Ribosome-binding factor A, a bacterial protein, posed a mixed chemical problem: the site combined exposed hydrophobic side chains, loop backbone available for hydrogen bonding, and helices bearing charged and polar groups. The binder was a 125-residue nanobody. All structures and binding outcomes described here were computed, not measured.

Target sequence: MADRDRKNLKFANILKYQITQIIQKELSDPRIGFITITNIKISSDRRRATVYVSILGDEKQKKESLKGLTSAAGFIRHTLSRKIETRFTPEIEFIEDINPATRVEEILREIEGSKEQ

Starting nanobody: DVQLVESGGGLVQPGGSLRLSCAASGRTISNFNMGWFRQAPGKEREFVVAINPRGSTADAVSLEGRFTISRDNAKNTVYLQINSLRPEDTAVYYCASQDILSAVNFPGPGDIDYWGQGTLVTVSS

A model of the two together, with the target as the first chain:
């Protein structure tokens, strides 16, 4: 049980590395702005991957970036299948991570709260 | 390791322009998010502008587009063009870099891998 979770975490890290490289080096869509992959969640069967992105910009720029990423999802999946050694290349979905700094701050608050208790 | 050395700071008049340079060494910046932060006296270091490896840029909304970043990967150098300078732009300007493979969020200074020592920009009032 813990072994499958460790393998999925390793796989998510591989996906983060490869998807980041594809976005930065192989996409030319001008709608895609300054984005950072903040997290990837993989379904238990590894058939779907949800890629959380932080996007710098106003609301219009954020919407355009998501449209560009979504339209590129098939290309990213195809390119990924050539770069990774896996039985299945997951379907890729992009979702905005609205408060990525809040996630780090929340972890820090939990640590500080534990010290208080 | 990456070393970042800023240059081009100095005294300028309001309404003027200035171009800062950030020379990187140790590693090529081609896989780094690059950016500029600034710190005015008595204030916290704040985000100014960033550029990623594909050339997309983002800036702090409060700066009204007066700050433009560019990169020259062949020279391993990043530039900051500052236009329409105002006295409130007086600050130490820091070059920052972040490896895209470990990035979580850029405008947060806690996720910056390397900082320069800074270059002072003074706008007379």
């Amino acid at each position: 049980m813990a072994d499958r979770d460790r393998k999925n975490l390793k796989f998510a890290n591989i996906l983060k590395y490869q998807i980041t490289q594809i976005i930065q080096k192989e996409l030319s869509d001008p709608r895609i702005g300054f984005i950072t992959i903040t997290n990837i969640k993989i379904s238990s069967d590894r058939r779907r991957a949800t890629v959380y992105v932080s996007i710098l910009g106003d609301e219009k720029q954020k919407k355009e970036s998501l449209k560009g990423l979504t339209s590129a999802a098939g290309f990213i999946r195809h390119t990924l299948s050539r770069k990774i050694e896996t039985r299945f290349t997951p379907e890729i979905e992009f979702i905005e991570d609205i408060n990525p700094a809040t996630r780090v701050e929340e972890i820090l608050r939990e640590i500080e709260g534990s010290k208080e208790q | 390791d990456v070393q970042l050395v800023e240059s081009g700071g100095g005294l300028v008049q309001p309404g003027g322009s200035l171009r800062l340079s950030c020379a990187a060494s140790g590693r090529t910046i081609s896989n780094f998010n690059m950016g500029w932060f600034r710190q005015a006296p008595g204030k916290e270091r704040e985000f100014v502008v960033a550029i990623n490896p594909r050339g997309s840029t983002a800036d702090a909304v409060s700066l009204e587009g007066r700050f433009t970043i560019s990169r020259d990967n062949a020279k391993n150098t990043v530039y900051l063009q500052i236009n329409s300078l105002r006295p409130e732009d007086t600050a130490v300007y820091y070059c920052a870099s972040q490896d895209i493979l470990s990035a979580v969020n850029f405008p947060g200074p806690g996720d910056i891998d390397y900082w320069g020592q800074g270059t002072l920009v003074t706008v007379s009032s």

Numbering is sequential along each chain, not an antibody scheme, and residues belong to the binder unless labelled as the target's. Each variant was built on and compared with the baseline, the best design up to that point.

## Variant 1

N33Q+R54S reduced predicted binding. In CDR2, R54 had packed against target Q24 and I32 and hydrogen-bonded to the backbone of target L27, D29 and I32. Serine, probably too short to reach that loop, engaged only target Q24. In CDR1, Q33 retained the contact with target F34.

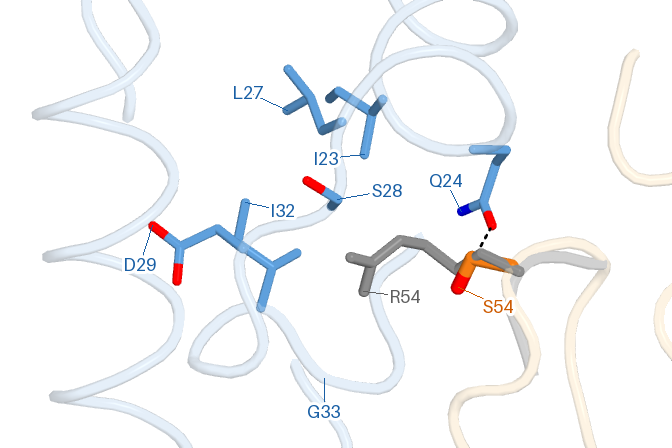
R54S near target Q24, L27, D29 and I32, with the old side chain gray, the new one orange and target residues blue. In every panel, a dashed line is a polar contact in that particular model; the description keeps to bonds found in a majority of the models.

## Variant 2

R54K+S56K was disfavored by the calculation. K54 kept target Q24 and the L27 backbone but lost D29 and I32, plausibly because an amine cannot span as many acceptors as a guanidinium group. Position 56 moved its hydrogen bond from the backbone of target I32 to that of P30.

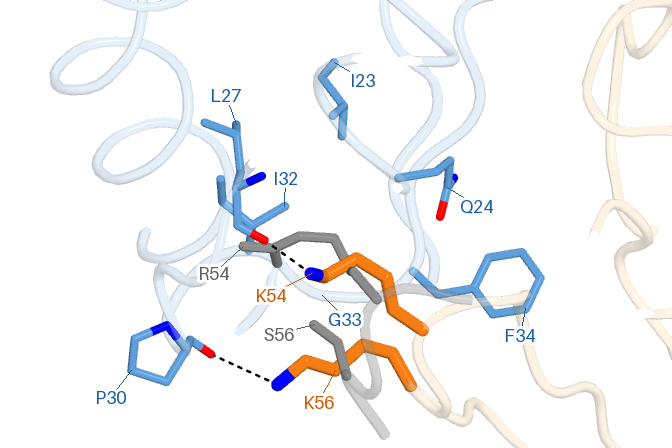
R54K+S56K near target Q24, L27, P30 and I32.

## Variant 3

S30T+R54K came out behind in the prediction. Neither residue at CDR1 position 30 touched the target consistently, while K54 merely packed against target Q24. Positive charge alone apparently could not replace arginine's hydrogen bonds.

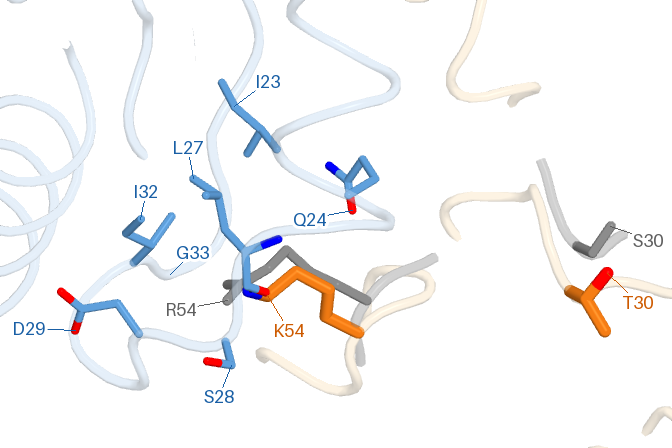
S30T+R54K with target Q24, L27, D29 and I32.

## Variant 4

A58I+V104A left predicted binding essentially unchanged. I58 in CDR2 covered target F34 and L56 as alanine had, and CDR3 position 104 remained peripheral. The pose shifted, with contact gains and losses that may have cancelled.

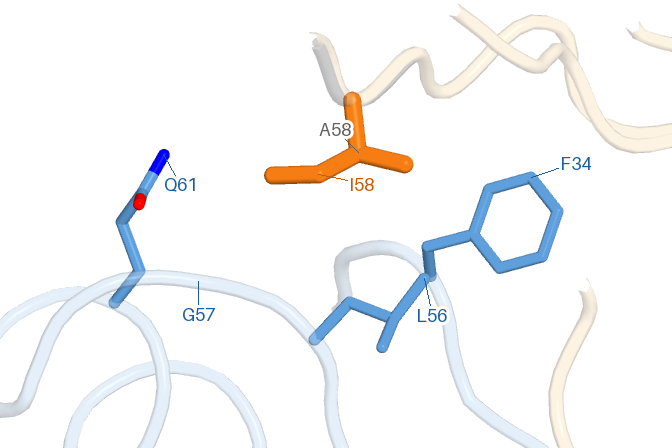
A58I near target F34 and L56, with the old binder laid onto the new pose.

## Variant 5

N31D+V104L improved predicted binding and became the baseline. In CDR1, a hydrogen bond to target K25 became a salt bridge, pairing complementary charges. Where valine had grazed target T36 and T38, the longer leucine packed against target R103. R54 also gained contacts with target Q24, L27 and G33 while losing D29. Either mutation could have been responsible.

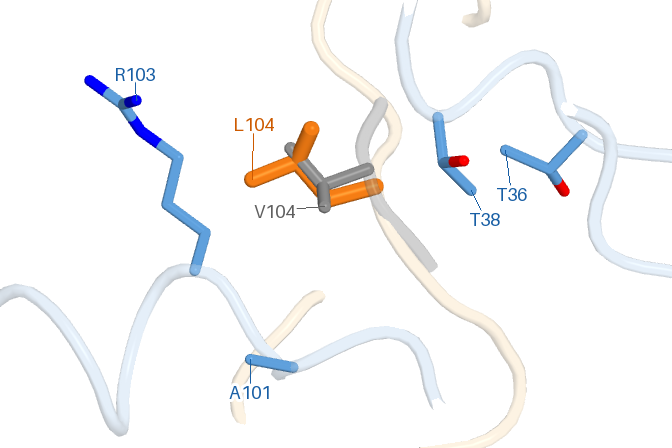
V104L near target T36, T38 and R103.

## Variant 6

For L101T+P107K, both in CDR3, the predicted effect was positive, and the pair was carried forward. T101 preserved the backbone hydrogen bond to target K16 and packing on Y17, but lost T20. K107 lay against target L56 as proline had, and L104 lost target R103. These contacts did not explain the gain.

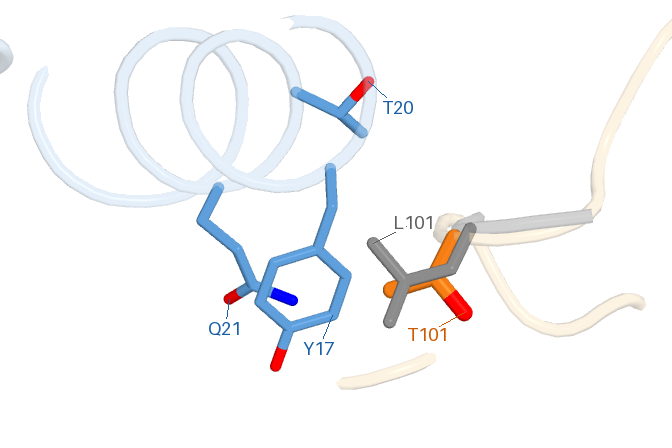
L101T beside target Y17, T20 and Q21.

## Variant 7

F106Y+D113Y was strongly disfavored by the calculation. The binder adopted a different pose, with CDR3 position 106 moving from target F34 to T38. Y113 met target S54 and I107, replacing the aspartate's salt bridge to target R103. Either the added hydroxyl at a hydrophobic contact or the lost charge could have unsettled the original arrangement.

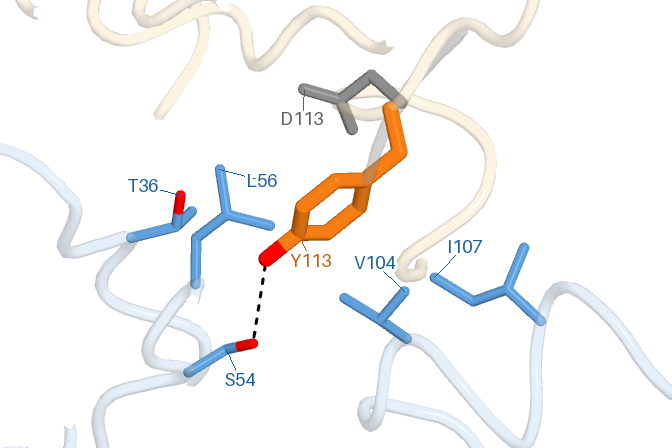
D113Y near target S54 and I107, with the old binder laid onto the new pose.

## Variant 8

A50S+G110A sharply reduced predicted binding. S50 in CDR2 still touched target F34, CDR3 position 110 lost a marginal contact with target R103, and T101 lost its hydrogen bond to target K16. These changes were small for such a decline; a hydroxyl beside the aromatic ring or a less flexible CDR3 may have contributed.

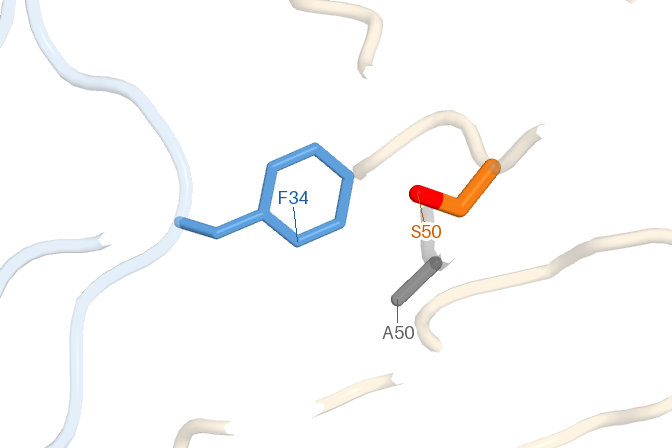
A50S beside target F34.

## Variant 9

I100M+F106E fell far behind in the prediction, yielding no reliable binding arrangement. In the baseline CDR3, I100 packed on target T20 and Q24, and F106 on target F34. A carboxylate probably suited that aromatic surface poorly, although the methionine's effect was not isolated.

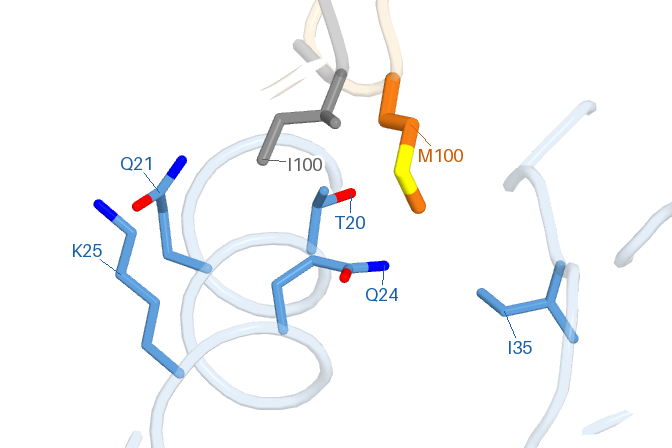
I100M with target T20, Q21 and Q24.

## Variant 10

N52Y+F106Y was expected to hurt substantially, and the binder could not be placed with confidence. N52 in CDR2 and F106 had both rested against target F34, so enlarging them together may have overcrowded that patch.

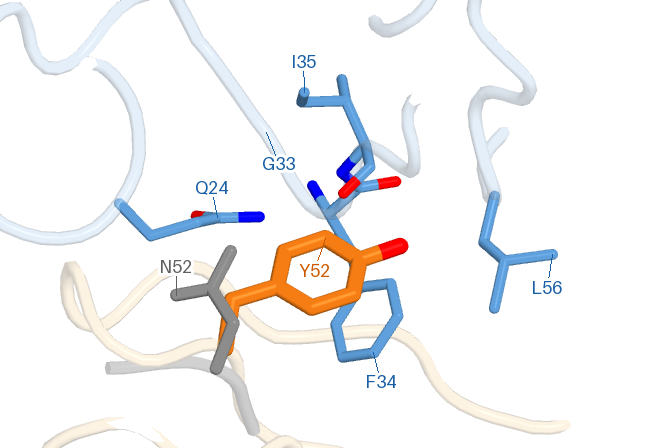
N52Y near target G33 and F34, with the variant laid onto the earlier design's pose.

## Variant 11

S56K+G108N came out ahead in the prediction and became the baseline. K56 exchanged serine's hydrogen bond to the target I32 backbone for one to P30, packing along both P30 and G33. N108 in CDR3 only brushed target T102, but D111 gained a salt bridge to target R103. The earlier decline with S56K therefore probably reflected its partner, R54K.

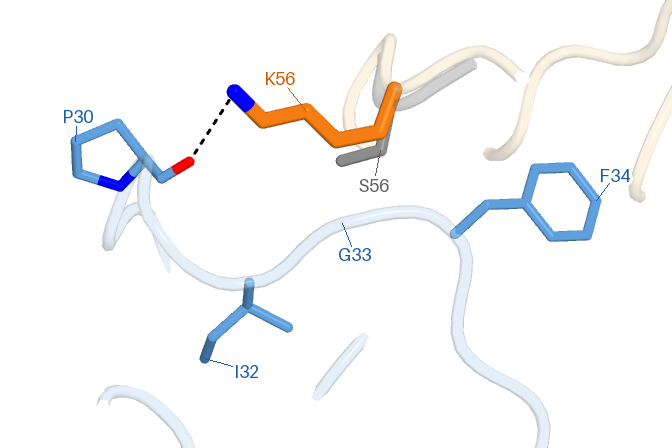
S56K alongside target P30, I32 and G33.

## Variant 12

S30Q+T57D had a neutral predicted effect. Position 30 still only grazed target K25, and CDR2 position 57 lost a faint contact with target F34. Both appeared too peripheral to matter much.

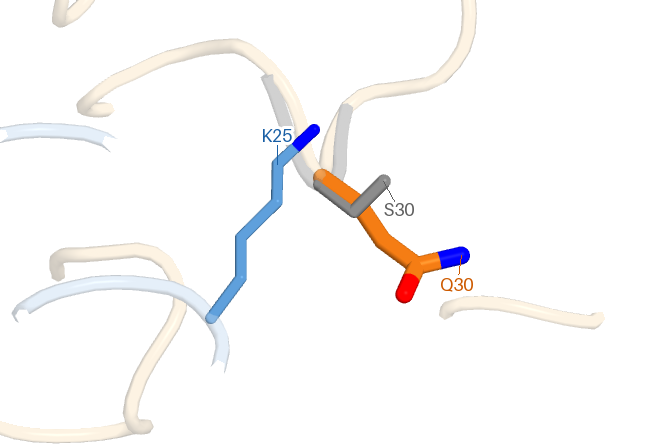
S30Q near target K25.

## Variant 13

The predicted effect of P53Y+F106E was strongly negative, with no dependable pose. P53 in CDR2 had packed on target Q24, and tyrosine may have disturbed the turn leading to R54. Glutamate again replaced an aromatic partner of target F34, strengthening the suspicion against F106E.

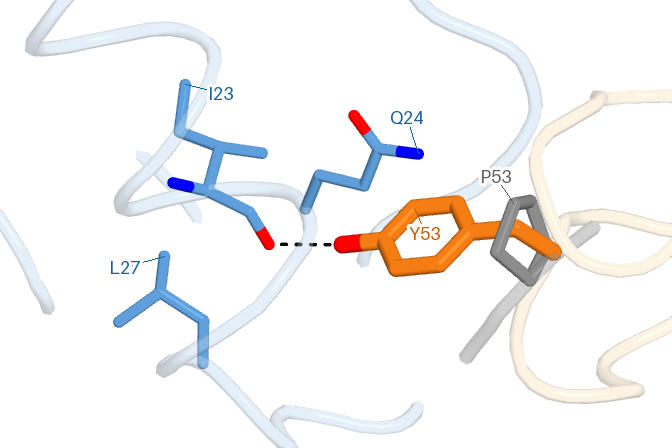
P53Y near target I23, Q24 and L27.

## Variant 14

With A50V+I51L, predicted binding was about the same. V50 packed on target F34, suggesting room for a slightly larger nonpolar group, while position 51 stayed marginal. K56 gained contact with target I32, whereas N52 lost its hydrogen bond to target G33 and F106 its packing on target F34.

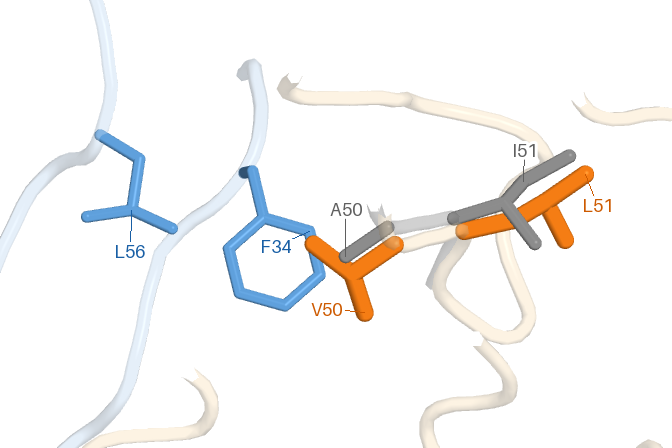
A50V+I51L near target F34 and L56.

## Variant 15

S30R+D111M was expected to hurt. R30, like serine, scarcely reached target K25. M111 packed on target V104 but gave up the aspartate's salt bridge and backbone hydrogen bond to target R103. The D113 salt bridge and L104 packing on target E106 also disappeared, suggesting that D111 helped position this part of CDR3.

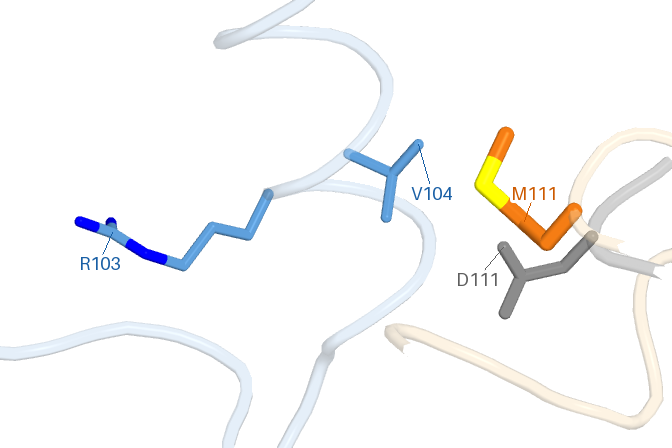
D111M near target R103 and V104.

## Variant 16

I100T+L104K reduced predicted binding. T100 hydrogen-bonded to target Q24 but left T20. L104 had by now nestled among target T38, T102, R103 and E106; lysine kept only T38, adding a hydrogen bond to its backbone, and approached the like-charged target K16. Repulsion and lost packing probably outweighed the new bonds, and R54 also lost hydrogen bonds to target I23 and Q24.

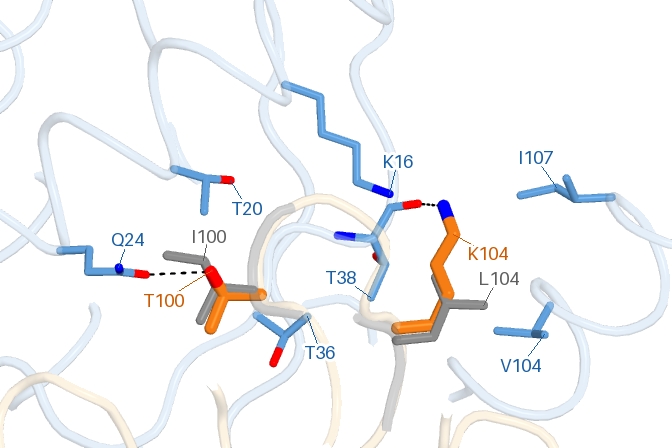
I100T+L104K near target K16, T20, Q24 and T38.

## Variant 17

T101E+N105K was heavily disfavored by the calculation. E101 retained the contacts with target K16 and Y17, and CDR3 position 105 stayed marginal, moving from target L56 and P100 to S54. The damage appeared elsewhere: A58 lost target F34, L104 lost target E106, and D111 lost its salt bridge. The new charges may have displaced CDR3, but the local contacts gave no clear cause.

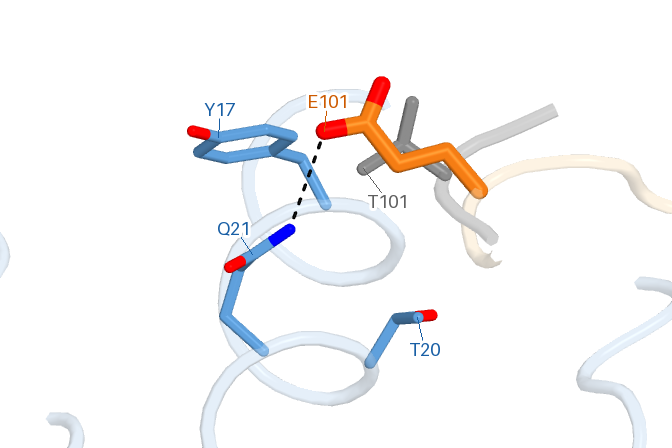
T101E beside target Y17, T20 and Q21.

## The resulting design

Variant 11 was the best overall, carrying N31D+S56K+L101T+V104L+P107K+G108N. Its modelled interface was confident, and its predicted binding was far better than that of the starting nanobody.

Final sequence: DVQLVESGGGLVQPGGSLRLSCAASGRTISDFNMGWFRQAPGKEREFVVAINPRGKTADAVSLEGRFTISRDNAKNTVYLQINSLRPEDTAVYYCASQDITSALNFKNPGDIDYWGQGTLVTVSS

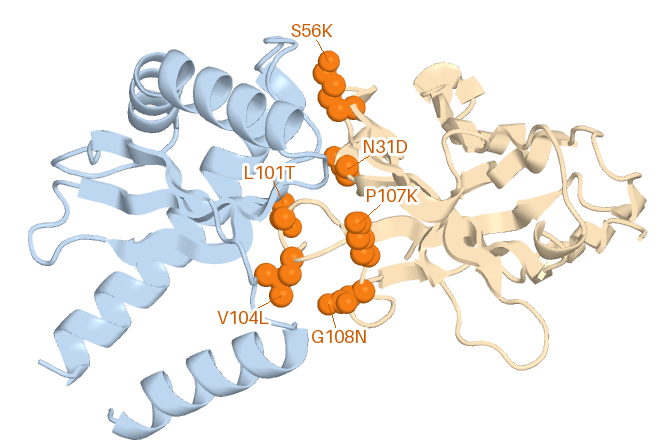
The final complex, with the target pale blue, the binder pale orange and side chains that differ from the start as orange spheres.

## What the predictions favored

Because mutations came in pairs, these preferences remain inferences. The predictions favored enclosing target F34 with N33, N52, A58, F106 and a small nonpolar residue at 50. They favored arginine at 54, hydrogen-bonding to target Q24 and the backbone of target I23, I32 and G33, with lysine at 56 reaching target P30. Acidic side chains suited the basic helix residues: D31 for target K25, and D111 and D113 for target R103. Aliphatic I100 and L104 supplied packing against target T20 and Q24 and around target T38 and R103, respectively. Positions 30, 51 and 57 appeared to offer little.

The predictions argued against replacing R54 with lysine or serine, removing the acids facing target R103, or placing lysine at 104 near target K16. The largest predicted losses included every pair that put glutamate or tyrosine at 106, as well as A50S+G110A and T101E+N105K, so added polarity or aromatic bulk around target F34 and changes that could reshape CDR3 warranted the most caution.